The surface that this nanobody covered lay mostly in the C-terminal part of its target, a shikimate kinase from Bacillales. It took in an exposed strand, the loop leading into it, the last helix and its tail, and parts of the neighbouring helices and loops. All structures and binding outcomes here were estimated by computation, and none was measured.

Target sequence: MDQRTSKIVLVGFMGTGKSTVSRLLAEQLGWSRYDSDEVIEETEGKISKLFETYGEAGFRDIESKVLVSLLEAKESSVIATGGGCVLMEHNREFMLKHGFVVALTADAEHIIERVKSDTSRPLLQGDIAANVHRIMEQRKHAYDFAHLRLNTTSLTPQQAADMIMKALQDK

Starting nanobody: QVQLQESGGGLVQAGGSLRLSCKASGITLNEYQGTWYRQAPGKERELVALIQPNGNILTVDSVKGRFTISRDNVQNTVYLEMNNLKPEDTAVYYCNAFVKKERVSYWGQGTQVTVSS

Co-folded model of the target and the binder:
Amino acid sequence: MDQRTSKIVLVGFMGTGKSTVSRLLAEQLGWSRYDSDEVIEETEGKISKLFETYGEAGFRDIESKVLVSLLEAKESSVIATGGGCVLMEHNREFMLKHGFVVALTADAEHIIERVKSDTSRPLLQGDIAANVHRIMEQRKHAYDFAHLRLNTTSLTPQQAADMIMKALQDK
Amino acid sequence: QVQLQESGGGLVQAGGSLRLSCKASGITLNEYQGTWYRQAPGKERELVALIQPNGNILTVDSVKGRFTISRDNVQNTVYLEMNNLKPEDTAVYYCNAFVKKERVSYWGQGTQVTVSS
Repeated sequence: MDQRTSKIVLVGFMGTGKSTVSRLLAEQLGWSRYDSDEVIEETEGKISKLFETYGEAGFRDIESKVLVSLLEAKESSVIATGGGCVLMEHNREFMLKHGFVVALTADAEHIIERVKSDTSRPLLQGDIAANVHRIMEQRKHAYDFAHLRLNTTSLTPQQAADMIMKALQDK
Repeated sequence: QVQLQESGGGLVQAGGSLRLSCKASGITLNEYQGTWYRQAPGKERELVALIQPNGNILTVDSVKGRFTISRDNVQNTVYLEMNNLKPEDTAVYYCNAFVKKERVSYWGQGTQVTVSS
């Protein structure tokens, strides 16, 4: 009925294509596009420094506040979120209240390959493959709340965007 | 209390067929998007097919032409007809129901499909 403010929220582990898929969706819908990690870095500073200064819990508090601001804004948008954003229950509740939540996932091997050169992520320091497996196991149920889940291992970003658009066309 | 109950899984030889059923209670399933997912050991849960309240269907390319999703509104049930099964179709199959204005989707407990070569 009221469609003046709509949100698509992409959740999922890093390396699953959230950034590219969010851009494609926003272009197709004519909506704004945001990445919550980018907004955090524009307003609060580098994520690696935030972890160093405040720890993970402090970072999650900052992340939650940014997410709330993006979801309450009076404009339609596609929001790509950081991989750990779903760990806070109130974030999950707020996403479901304000938007269509899509989890992008991928098999561990593909995530490892996609993130191998990215040393800026605090949770991936050291043995990248072991850390990816550990974090994915810890988070194996974290995306069950989403309205739609897409395993992007064998999908192009355009294929993923097309599937999301199809799911939105429920009348 | 909402419940989704999958049935119809089992052991089948390659080339065979199965029909999975997801019977709903506590909701009127035709008001929800019905979705089949599957999860092979060590892999992420992946979308197989969905049917929207308006009847629109999405089926992923890897099973297109072999799997068909349908809904029986009288039986309050979503089906997945699986033909020409292959060993790579071996997985636990999960039924899911949601409507996009609701805060939570509903999941079944899953049914095992095993395709032997």

Numbering is sequential along each chain and follows no antibody scheme. In the starting model, the binder's framework made much of the contact: Y37 and W107 hydrogen-bonded to the target backbone at R149 and D144, respectively, while binder residues K43 to L47 lay across a patch including target T105 to D107 and R149 to N151. CDR2 met the target's last helix and tail, and CDR3 reached target L96, F100 and H147. Each change was made in the parent sequence, meaning the best design up to that point.

With E102S in place in CDR3, the target was predicted to be engaged less well than by the parent sequence. Binder E102 had only grazed target H147, and the serine variant could not be placed reliably. The acidic charge may have mattered in a loop rich in lysine and arginine, but so faint a contact did not explain the loss.

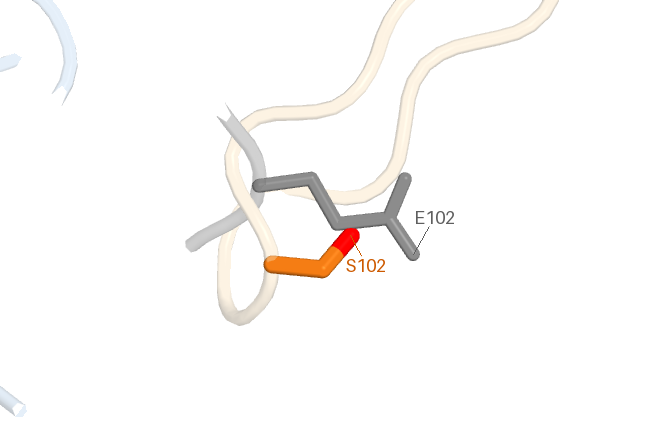
E102S is shown with the old side chain in gray and the new in orange; target residues, blue in the close-ups, were too distant to draw here. In every panel, a dashed line is a polar contact in that particular model; the description keeps to bonds found in a majority of the models.

As long as Q33R was included in CDR1, the binder was expected to underperform the parent sequence. Binder Q33 had just reached A167 in the target's last helix. No dependable arrangement emerged for the arginine, whose length and charge may have suited that largely nonpolar spot poorly.

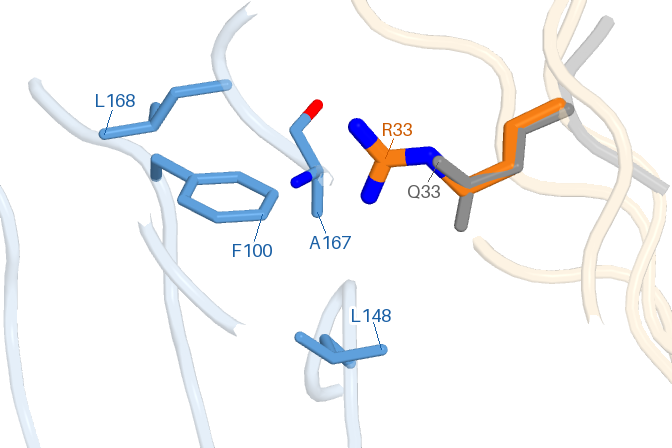
Q33R, laid onto the parent's pose, is shown with target F100, L148, A167 and L168.

In a word, the predicted effect of P53S in CDR2 was negative. Binder P53 had rested against D170 in the target's tail, and with serine the model no longer settled on a binding position. Serine offers less packing surface and a freer backbone, either of which could have loosened that contact.

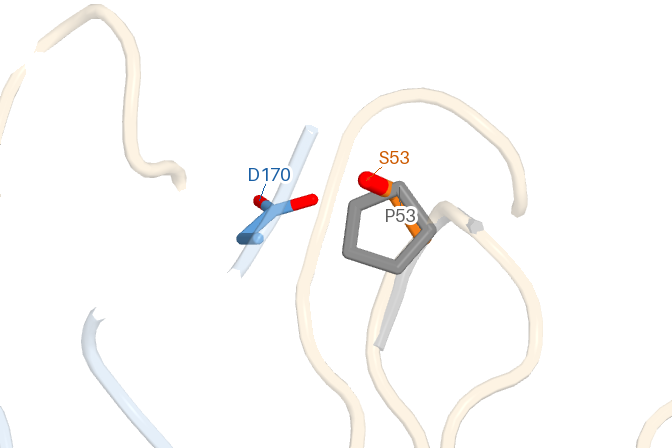
P53S, overlaid on the parent's pose, is shown beside target D170.

It seemed that L58W, placed in CDR2 of the parent sequence, was unfavorable to modelled binding. Binder L58 had packed against target M163 and K166, where a methionine and the carbon stem of a lysine offered a good match for leucine. The tryptophan's placement was uncertain, and its broad, rigid ring may have been too large for this helix face.

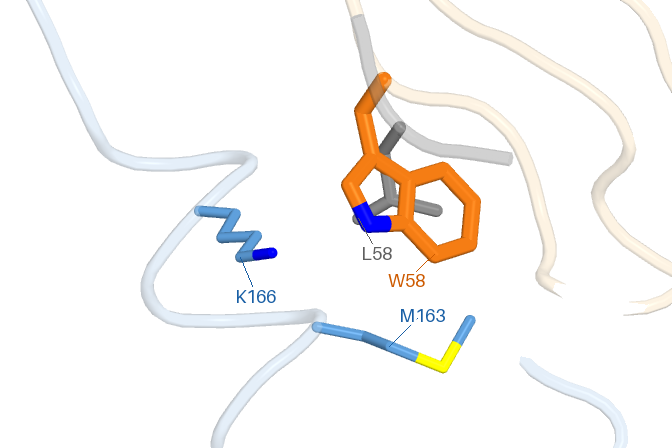
L58W is shown with target M163 and K166.

With F98Q in CDR3, computed engagement of the target fell below that of the parent sequence. Binder F98 had lain against the rings of target F100 and H147, whereas the variant gave no trustworthy complex. A polar amide was probably a poor substitute for a hydrophobic side chain there.

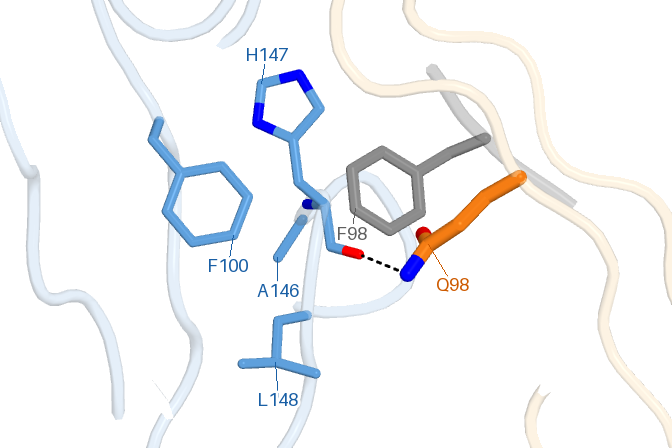
F98Q is shown with target F100, A146, H147 and L148.

A binder carrying N56R in CDR2 was predicted to trail the parent sequence. Binder N56 had made only glancing contact with target Q169, and the arginine variant had no well-defined position. The contacts left the cause open.

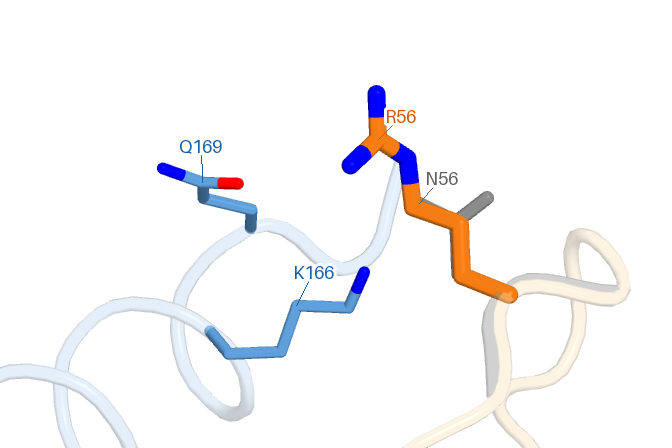
N56R, laid onto the parent's pose, is shown with target K166 and Q169.

The computed verdict on R103K in CDR3 was, in a word, worse. Binder R103 had leaned on target L96, and the lysine variant could not be positioned with confidence. Because the positive charge was retained, the result suggested a need for arginine's reach or its flat, hydrogen-bonding guanidinium group.

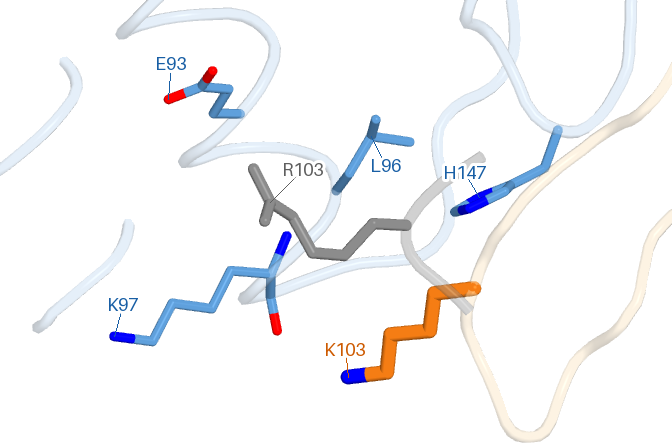
R103K, overlaid on the parent's pose, is shown with target E93, L96, K97 and H147.

Placing N54Y in CDR2 of the parent sequence appeared to harm predicted binding. Binder N54 had brushed target D170, and no reliable fit was found with tyrosine. A bulky aromatic ring may have had little to gain beside the charged tail. The starting design remained the parent sequence.

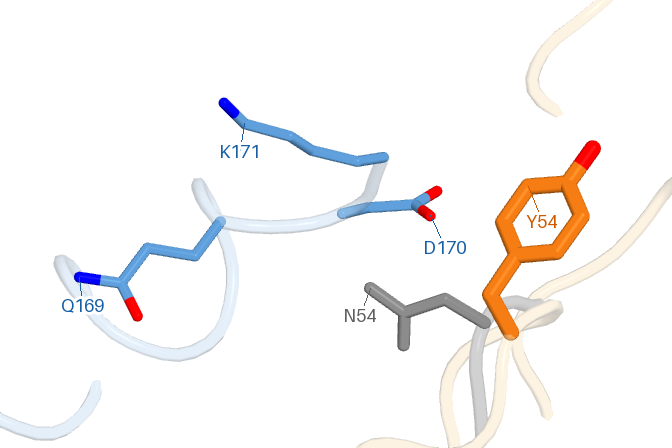
N54Y, laid onto the parent's pose, is shown with target Q169, D170 and K171.

With F98L in place in CDR3, the target was predicted to be engaged far better than by the parent sequence. The leucine kept the packing against target H147 but gave up the phenylalanine's contact with target F100. Elsewhere, binder K100 gained a salt bridge to target D170, and binder R103 gained packing against target K97. Taken with the glutamine result, this suggested that the position needed a hydrophobic side chain, and that a smaller one let CDR3 settle more closely onto the target. F98L was carried forward.

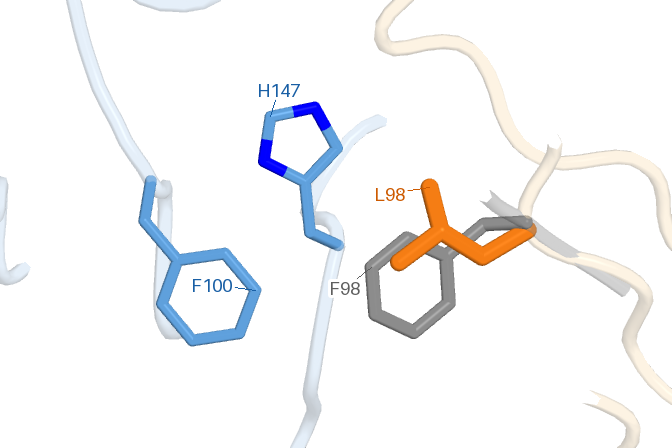
F98L is shown with target F100 and H147.

Once R103G was included in CDR3, the binder was expected to fall far short of the new parent sequence. In that parent, binder R103 packed against target L96 and K97, hydrogen-bonded to the backbone of target G99, and used its own backbone to bond to target H147. The glycine variant had no convincing placement. Removing the side chain presumably cost its contacts, and the added flexibility may have disturbed the backbone bond too.

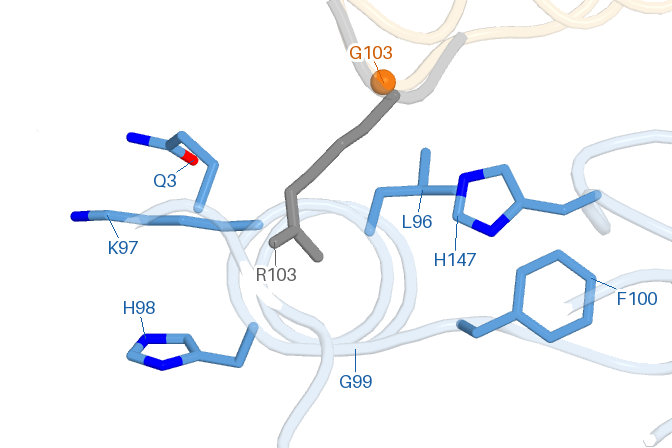
R103G, overlaid on the parent's pose, is shown with target residues including L96, K97, G99 and H147.

Summed up in a word, the prediction for N54K in CDR2 was better. Where the asparagine had hardly met target D170, binder K54 packed against it and hydrogen-bonded to it through the binder's backbone. Binder N56 also gained packing against target D170 and K171. In exchange, binder E44 lost its packing against target N151, and binder K100 lost its salt bridge to target D170.

A flexible, positive side chain plausibly suited the region around this aspartate better than tyrosine had, although K54 formed no modelled salt bridge and tyrosine had been tried in an earlier parent. The parent sequence became F98L+N54K.

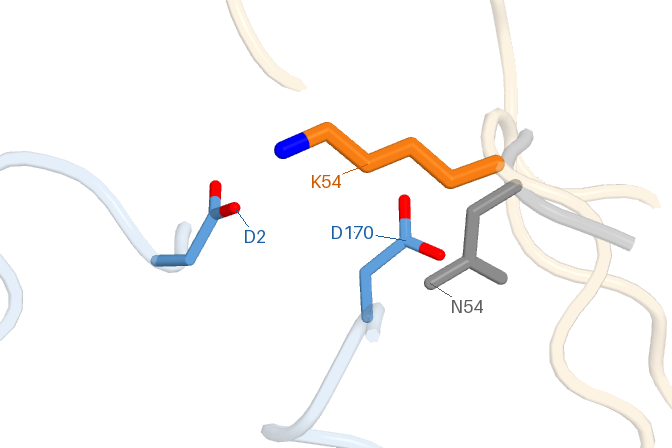
N54K is shown with target D2 and D170.

It seemed that P53T, placed in CDR2 of this parent sequence, was of little consequence for predicted binding. Proline and threonine each only skimmed target D170, while packing was lost between binder N56 and target D170 and between binder R103 and target M1. Threonine's extra methyl group may have made it a better stand-in than serine, or the proline may have mattered less in this background. The change was not kept.

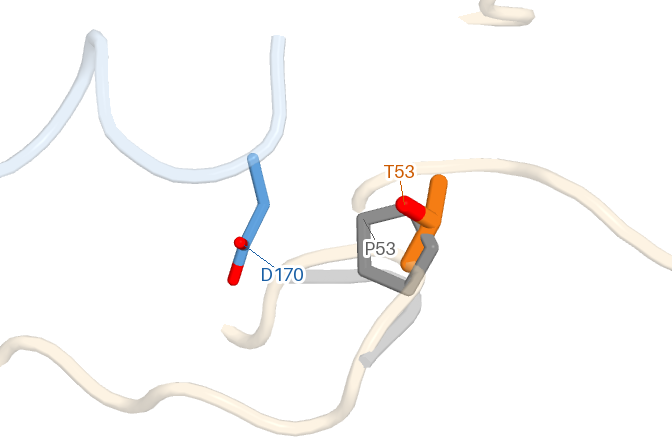
P53T is shown beside target D170.

With K100Q in CDR3, modelled engagement of the target was far worse than with the parent sequence. By then binder K100 made only marginal contact with target M1 and D170, yet the glutamine variant could not be placed reliably. Longer-range attraction to the aspartate may have contributed, but the direct contacts did not account for so large a drop.

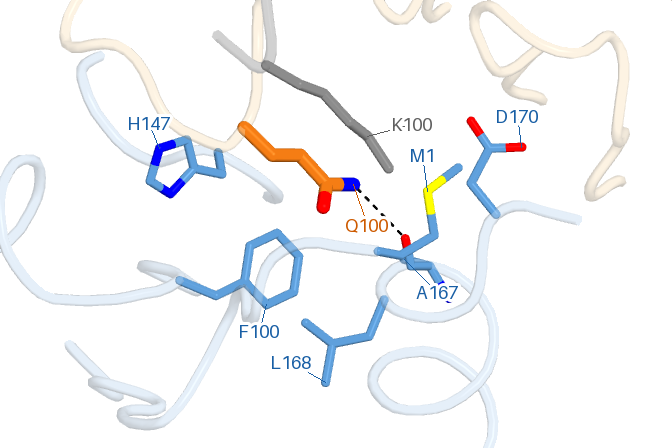
Binder change K100Q is shown with target residues including M1, F100, H147 and D170.

As long as K100F was present, the binder was predicted to underperform the parent sequence by a wide margin. The lysine's light contacts with target M1 and D170 gave way to an uncertain complex. Since neither a polar amide nor an aromatic ring could replace it, the lysine's charge was the likeliest missing feature.

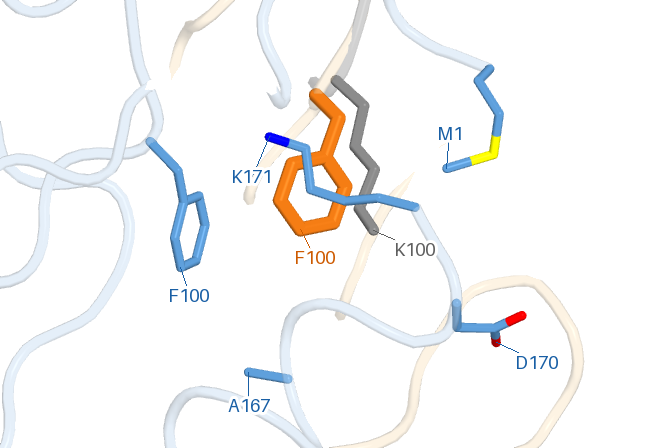
Binder change K100F is shown with target M1, F100, A167, D170 and K171.

In brief, the computed outcome of K101Y in CDR3 was far worse than that of the parent sequence. Binder K101 had no consistent contact with the target, and the tyrosine variant had no dependable position, so the contacts offered no explanation. An effect on the loop's shape or charge was possible.

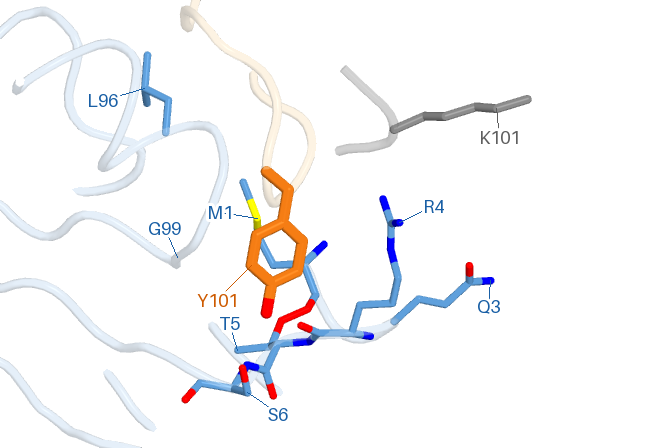
K101Y, laid onto the parent's pose, is shown with target residues including M1, Q3, R4 and L96.

Introducing S105N into CDR3 of the parent sequence appeared strongly unfavorable to predicted binding. Binder S105 had hydrogen-bonded to the backbone of target A146, and no credible arrangement emerged with asparagine. Such a bond depends closely on distance and angle, and the longer amide probably could not fit where the small hydroxyl had.

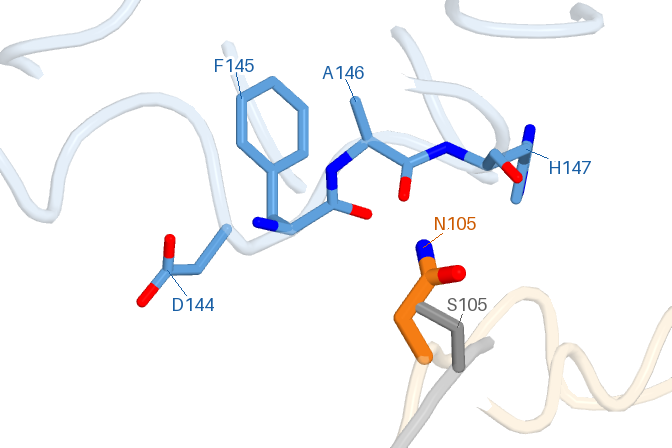
S105N, overlaid on the parent's pose, is shown with target D144, F145, A146 and H147.

The best design overall was F98L+N54K, which had a confidently modelled interface and was predicted to bind far better than the starting nanobody.

Final sequence: QVQLQESGGGLVQAGGSLRLSCKASGITLNEYQGTWYRQAPGKERELVALIQPKGNILTVDSVKGRFTISRDNVQNTVYLEMNNLKPEDTAVYYCNALVKKERVSYWGQGTQVTVSS

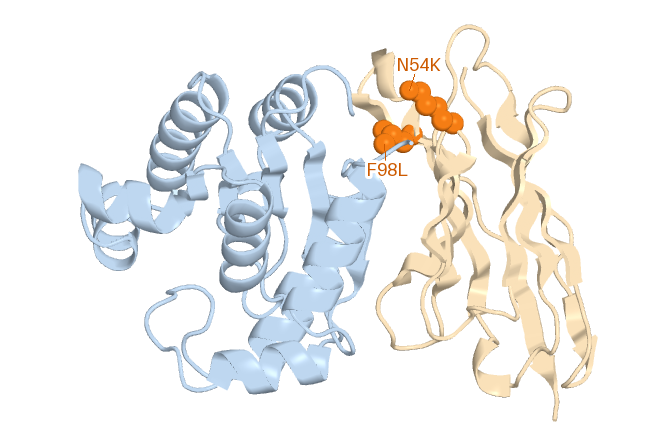
The whole final complex is shown with the target in pale blue, the binder in pale orange, and the side chains from F98L+N54K as orange spheres.

The predictions favored a binder that hydrogen-bonded to exposed target backbone: binder Y37 to target R149, W107 to target D144, S105 to target A146, R103 to target G99, and Q52 to target A167, Q169 and D170. The framework contacts, including a salt bridge from binder E44 to target R149, were never varied, nor was binder Q52, so their importance rested on the modelled structure alone.

In the binder's CDR3, the predictions favored a moderately sized aliphatic residue at 98 against target H147, arginine at 103, a small hydroxyl at 105, and the lysines at 100 and 101 despite their scant contact. In CDR2 they favored lysine at 54 beside target D170 and leucine at 58 against target M163 and K166, with proline or threonine acceptable at 53. They argued against introducing aromatic rings at binder positions 54, 58, 100 or 101, arginine at 33 or 56, serine at 53 or 102, and an amide at 98, 100 or 105, and against shortening the arginine at 103, even to lysine.